Student: The target is a bacterial phage-related protein, with this sequence: MTGAMSEWDAHFINELAEAEFEALPIDIRAKLTRALDLLRAKGITVLAMPLARHVEGKVWELRATGRDGIGRSLYVAASGRRLLILRSFIKKTQKTPRVEIEIALKRLSEVE

The starting design is a 68-residue minibinder: SKKEMRKEFKDAYKQFKESEPAFKKRFKKLIKSDSEEFPEELEILQLGYDQNVDSFFMNLKIIIKKYQ

Folding the sequences together gives this model.
Amino acid sequence: MTGAMSEWDAHFINELAEAEFEALPIDIRAKLTRALDLLRAKGITVLAMPLARHVEGKVWELRATGRDGIGRSLYVAASGRRLLILRSFIKKTQKTPRVEIEIALKRLSEVE
Amino acid sequence: SKKEMRKEFKDAYKQFKESEPAFKKRFKKLIKSDSEEFPEELEILQLGYDQNVDSFFMNLKIIIKKYQ
């Protein structure tokens, strides 16, 4: 029964963040979408570990591995039970590059 | 260089191991869950674990290809 539980809504912080997510390879996008669905249903980002991991400050990360590499979505839990997707990308590096974290933080600061 | 490659392998393993405390914490939550919540709690645990394993082996493949 979908209306009986208090669920979180997922939103993109801006049109650019949405375009980045939609441009991900199909297999990676599908896995990230499933992970987001689970986050929305279960309600809070900290209880989603190890599915999600903390990056810095309020910023969390979902990862999905596909044929072409490891895709990542950086997000925050915002007021009003909202998950705001800040940045989505694929990189050939093991760690989330500092530049990606800085982009996400800048986008967040521009709406707060 | 071989030294750089070895460092990247060690870093991949370190990233893989960093999720272990979170896995243990989530597993403890699972065994305390009501039976009606078990399937969803198990899915969260399994999906997170599978992603961690998949990313680890993808990182190994990337490193091997980089230093060929």

How does it sit on the target?

Tutor: All structures and binding effects here are predicted by a model, and none is an experimental finding. The binder uses two helices. The first lies against the target's Met49, Pro50 and Gln94. The second runs from a target helix bearing Arg34, Leu38 and Lys42, across the strand residues Arg63 to Thr65, to the loop at Lys92. Each trial is compared with the reference, the best design so far.

Student: What does Ala22Leu/Asn59Gln do?

Tutor: It ranks worse. In the reference, binder Ala22 rests on target Met49 and Pro50, and binder Asn59 on target Gln94. Both replacements add bulk, but the variant cannot be placed reliably, so the cause stays open.

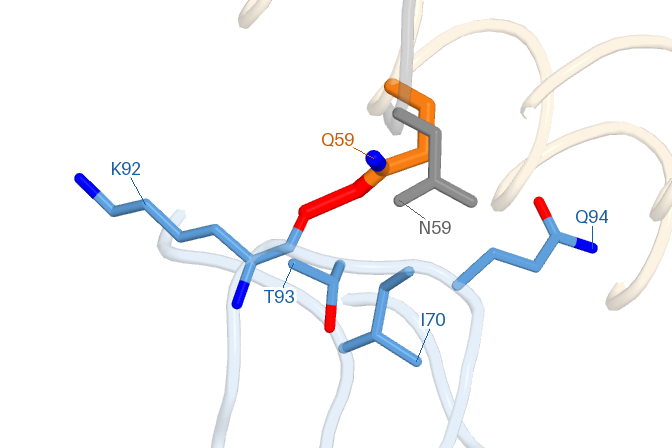
Asn59Gln near target Lys92 and Gln94, with the old side chain gray, the new one orange and target residues blue. Each close-up shows one of several predicted models, with close polar atoms joined by dashes; the text follows the consensus of the predictions, so the two can differ.

Student: And Ile62Leu?

Tutor: The ranking is about the same. Either isomer lies against target Lys92, suggesting that branching matters little here. Ile62 stays.

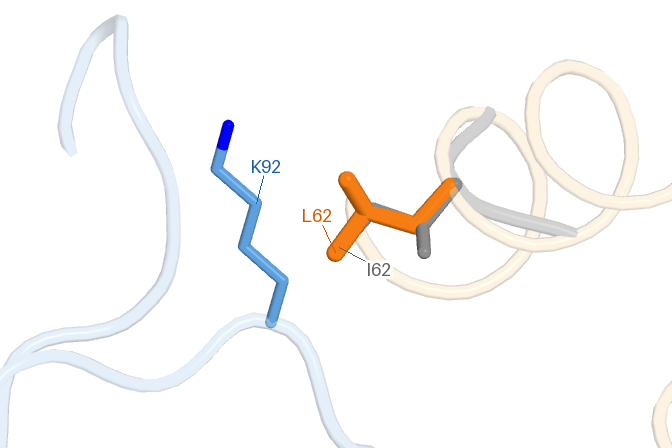
Ile62Leu beside target Lys92.

Student: How does Arg26Gln/Glu43Phe fare?

Tutor: The calculation disfavors it. It removes Arg26, which hydrogen-bonds to the backbone of target Leu47, and Glu43, which forms a salt bridge with target Arg34. Either loss could matter, but the model gives no trustworthy arrangement for the variant.

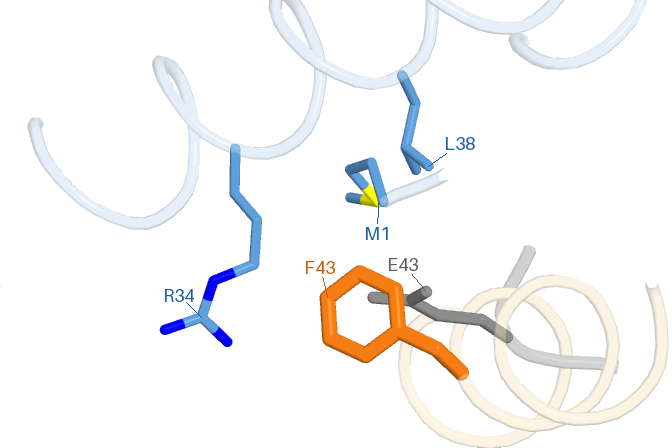
Glu43Phe with target Arg34 and Leu38.

Student: What about Phe23Trp?

Tutor: It ranks about level and is not kept. Phe23 only grazes target Pro50, and tryptophan finds no lasting contact. Packing on that proline shifts from binder Ala22 and Arg26 to Ser19 and Asn52, with no evident net benefit.

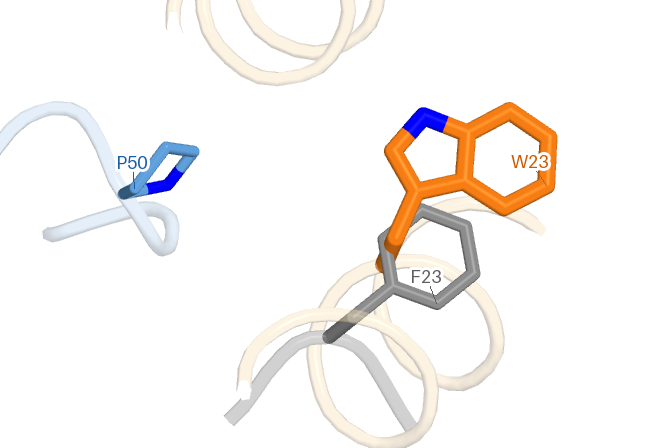
Phe23Trp near target Pro50.

Student: What happens with Gln51Glu?

Tutor: It is predicted to stabilize the complex greatly, and becomes the reference. Glutamate keeps glutamine's hydrogen bonds to the backbone and side chain of target Thr65, and adds a salt bridge with target Arg63 and packing on target Leu51 and Thr65. Elsewhere, binder Asp54 gains a salt bridge with target Lys31. A negative charge on nearly the same shape probably suits this basic surface.

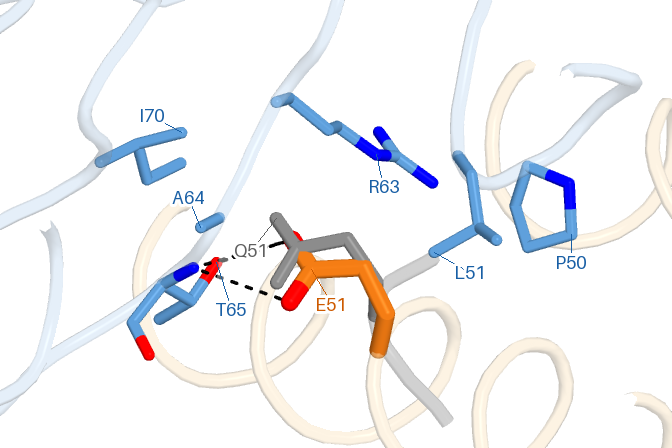
Gln51Glu among target Leu51, Arg63, Ala64 and Thr65.

Student: And Gln15Glu/Leu47Met?

Tutor: This variant is predicted to bind more tightly, so both replacements carry forward. Binder residue 15 leaves target Gln94 for salt bridges with target Arg53 and Arg63. Binder Leu47 touches target Leu51, whereas the longer, flexible methionine also reaches target Arg34 and Leu38. The trial cannot divide the credit. Binder Glu51 loses its bridge to Arg63, so that arginine effectively changes partners.

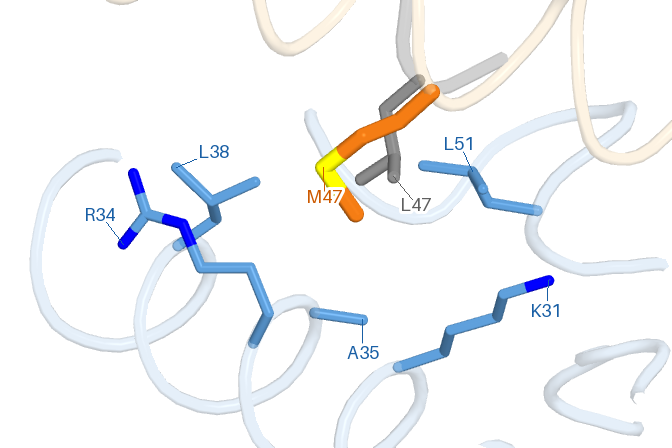
Leu47Met with target Arg34, Leu38 and Leu51.

Student: What does Glu51Trp do?

Tutor: It ranks far worse. Tryptophan lies against target Lys31, Ala35, Leu51, Arg63 and Ala64, but the hydrogen bonds to target Thr65 disappear along with the charge. Broad packing apparently cannot replace that polar fit.

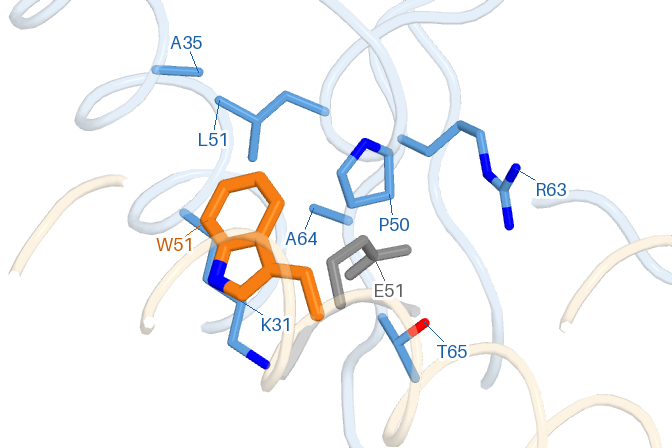
Glu51Trp amid target Lys31, Ala35, Leu51, Arg63 and Thr65.

Student: How about Arg26Leu/Asn52Gln?

Tutor: That pair is predicted to destabilize the complex. In the reference, binder Arg26 hydrogen-bonds to the backbone of target Thr45; leucine's side chain cannot, and only brushes target Val46 and Ala48. Binder residue 52 stays on target Pro50, while binder Glu18 loses its salt bridge with target Arg53. The lost polar contacts are a plausible cause.

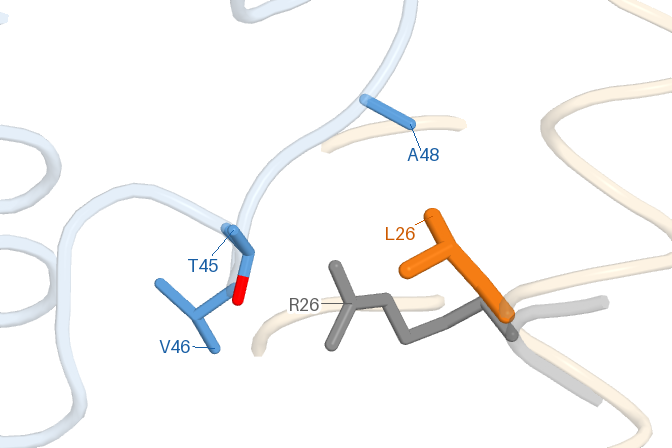
Arg26Leu near target Thr45, Val46 and Ala48.

Student: And Glu18Met?

Tutor: It is strongly disfavored by the calculation. Methionine has no charge to continue the salt bridge with target Arg53. That is a likely explanation, although the variant's placement is too uncertain to describe new contacts.

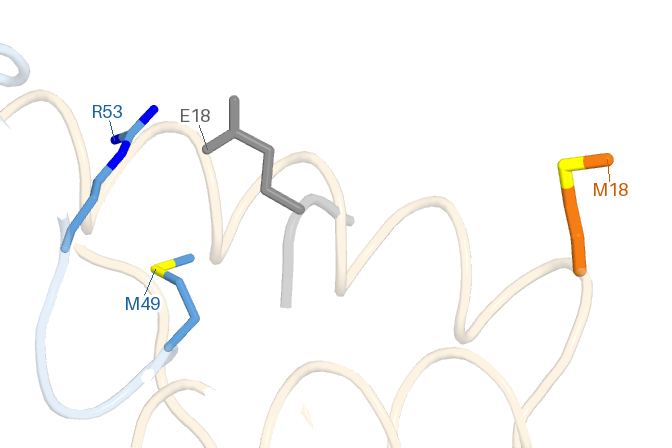
Glu18Met laid onto the reference's pose, with target Met49 and Arg53.

Student: What comes of Asp11His?

Tutor: The ranking hardly moves, and Asp11 stays. A backbone hydrogen bond with target Gln94 gives way to histidine's hydrogen bond and packing there. Meanwhile binder Glu15 loses its bridge to target Arg63, so gains and losses may cancel.

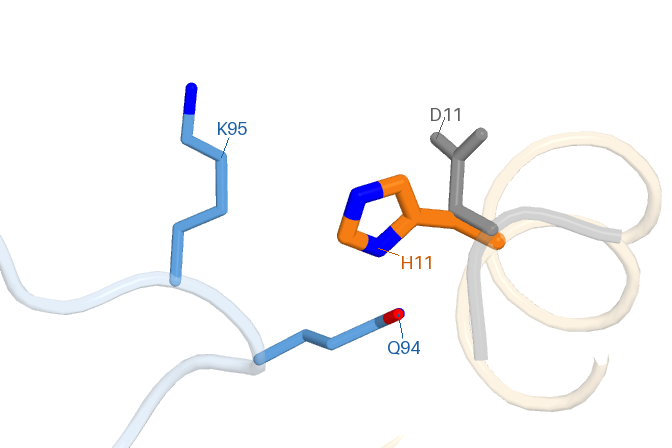
Asp11His beside target Gln94 and Lys95.

Student: What about Ala12Gly/Ile63Phe?

Tutor: It is predicted to bind much more weakly. The contacts explain little: both original residues merely skim target Gln94, as does glycine, and phenylalanine has no steady partner. Glycine may loosen the first helix, and binder Glu15 now sits near the like charge of target Glu61, but neither replacement can be singled out.

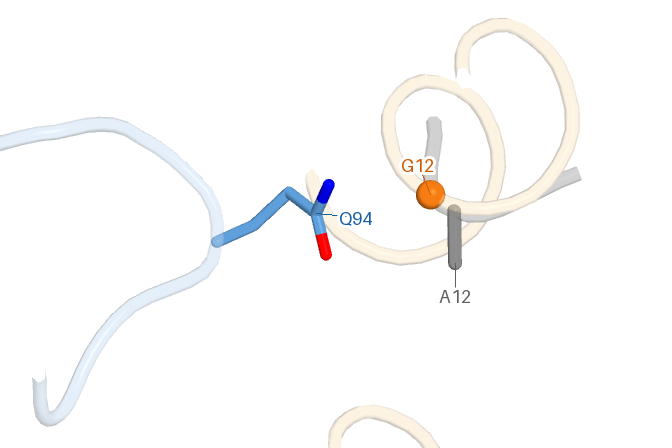
Ala12Gly near target Gln94.

Student: How does Arg26Ala/Glu43Gln compare?

Tutor: It ranks worse. Alanine rests on target Leu47 and Pro50 but gives up the hydrogen bond to the backbone of target Thr45. Glutamine loses the salt bridge to target Arg34 and scarcely reaches target Leu38. New contacts elsewhere seem not to compensate.

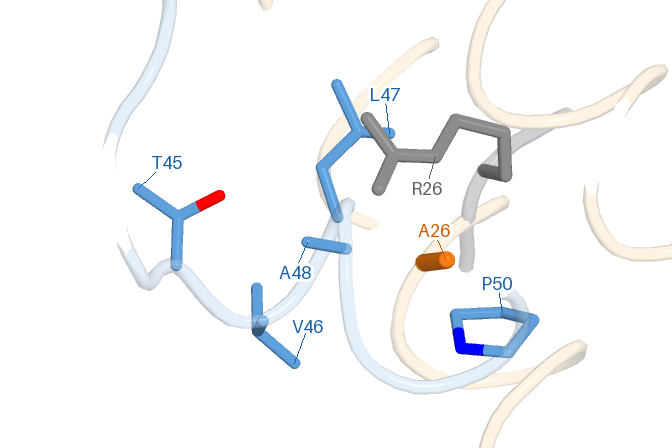
Arg26Ala with target Thr45, Leu47 and Pro50.

Student: What happens with Glu18Tyr?

Tutor: It is predicted to destabilize the complex greatly. The model finds no dependable placement for this variant, so tyrosine's contacts are unknown. Like methionine, it cannot form glutamate's salt bridge with target Arg53, and the two trials together suggest that the negative charge matters at binder position 18.

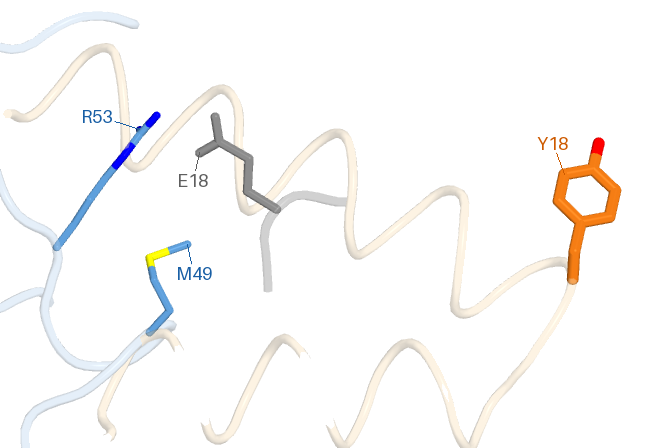
Glu18Tyr laid onto the reference's pose, with target Met49 and Arg53.

Student: And Phe23Leu/Asn52Ala?

Tutor: The calculation favors it, making it the new reference. Leucine settles against target Pro50, where phenylalanine makes no lasting contact, and alanine keeps residue 52 on the same proline. Smaller nonpolar side chains may fit around that ring better, and alanine suits a helix, though their separate contributions are unknown.

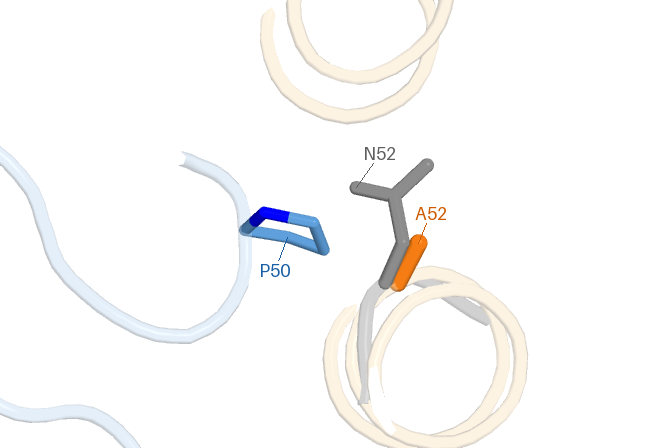
Asn52Ala beside target Pro50.

Student: What does Leu23Phe/Met58Arg do?

Tutor: Weaker binding is predicted. Restoring phenylalanine loses the contact with target Pro50. Arginine keeps methionine's packing on target Thr65, Gly69 and Ile70 and adds a hydrogen bond to the backbone of target Arg67, but brings positive charge to a basic region. Either replacement could be responsible.

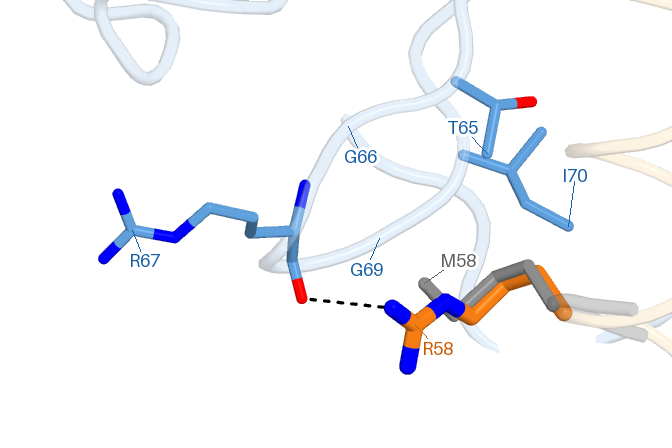
Met58Arg against target Thr65, Arg67, Gly69 and Ile70.

Student: How about Met47Gln/Gly48Trp?

Tutor: It is predicted to destabilize the complex. Glutamine hydrogen-bonds to target Arg34 but gives up methionine's contacts with target Leu38 and Leu51. Tryptophan covers target Val46, Pro50 and Leu51, while binder Ala22, Leu23 and Arg26 all lose contacts. The large ring may push the first helix away, though its effect is not isolated.

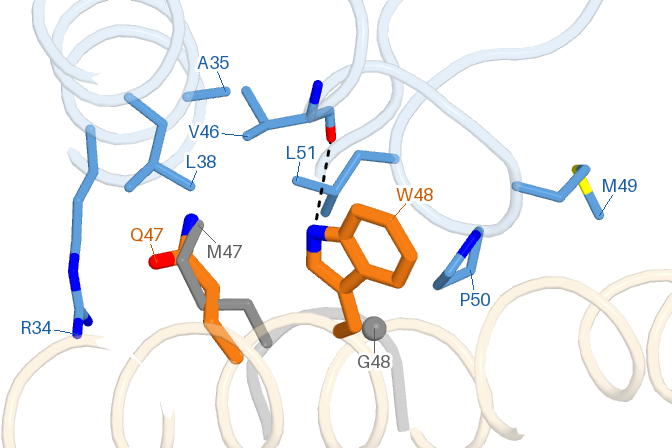
Met47Gln/Gly48Trp with target Arg34, Leu38, Val46, Pro50 and Leu51.

Student: And Leu23Val/Asp54Gly?

Tutor: It ranks about the same, so the reference stands. Valine still meets target Pro50. Glycine loses the salt bridge with target Lys31 and most of the contact with target Thr65. That bridge may be dispensable, unless valine offsets its loss.

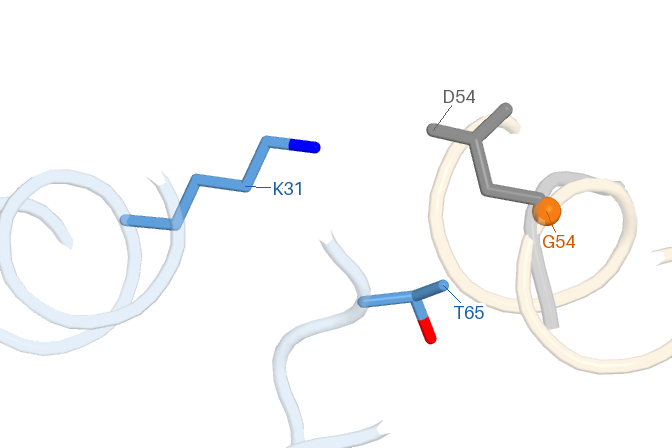
Asp54Gly near target Lys31 and Thr65.

Student: Which design ranks best overall?

Tutor: The one carrying Gln15Glu/Phe23Leu/Leu47Met/Gln51Glu/Asn52Ala. It ranks far better than the start, and its interface is predicted with confidence. Its sequence is: SKKEMRKEFKDAYKEFKESEPALKKRFKKLIKSDSEEFPEELEILQMGYDEAVDSFFMNLKIIIKKYQ

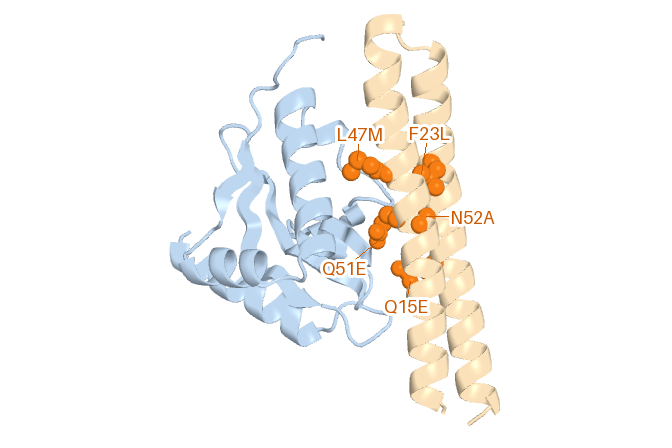
The whole final complex, with the target pale blue, the binder pale orange and side chains that differ from the start as orange spheres.

Student: What does this target want from a binder?

Tutor: The predictions favor acidic side chains facing its basic surface. The clearest case is binder Glu51, hydrogen-bonded to target Thr65. Binder Glu18 pairs with target Arg53, and binder Glu15 with target Arg53 and Arg63. Binder Glu43 against target Arg34, and binder Arg26 reaching the target backbone, also look worth keeping, though that evidence comes from paired replacements.

Between these polar contacts, the predictions favor modest nonpolar side chains: Met47 against target Leu38 and Leu51, Leu23 and Ala52 around target Pro50, and Met58 over target Gly69 and Ile70. They disfavor trading the glutamates at 18 or 51 for large uncharged residues. Less certainly, they argue against bulk at binder position 48, positive charge at 58 and glycine at 12.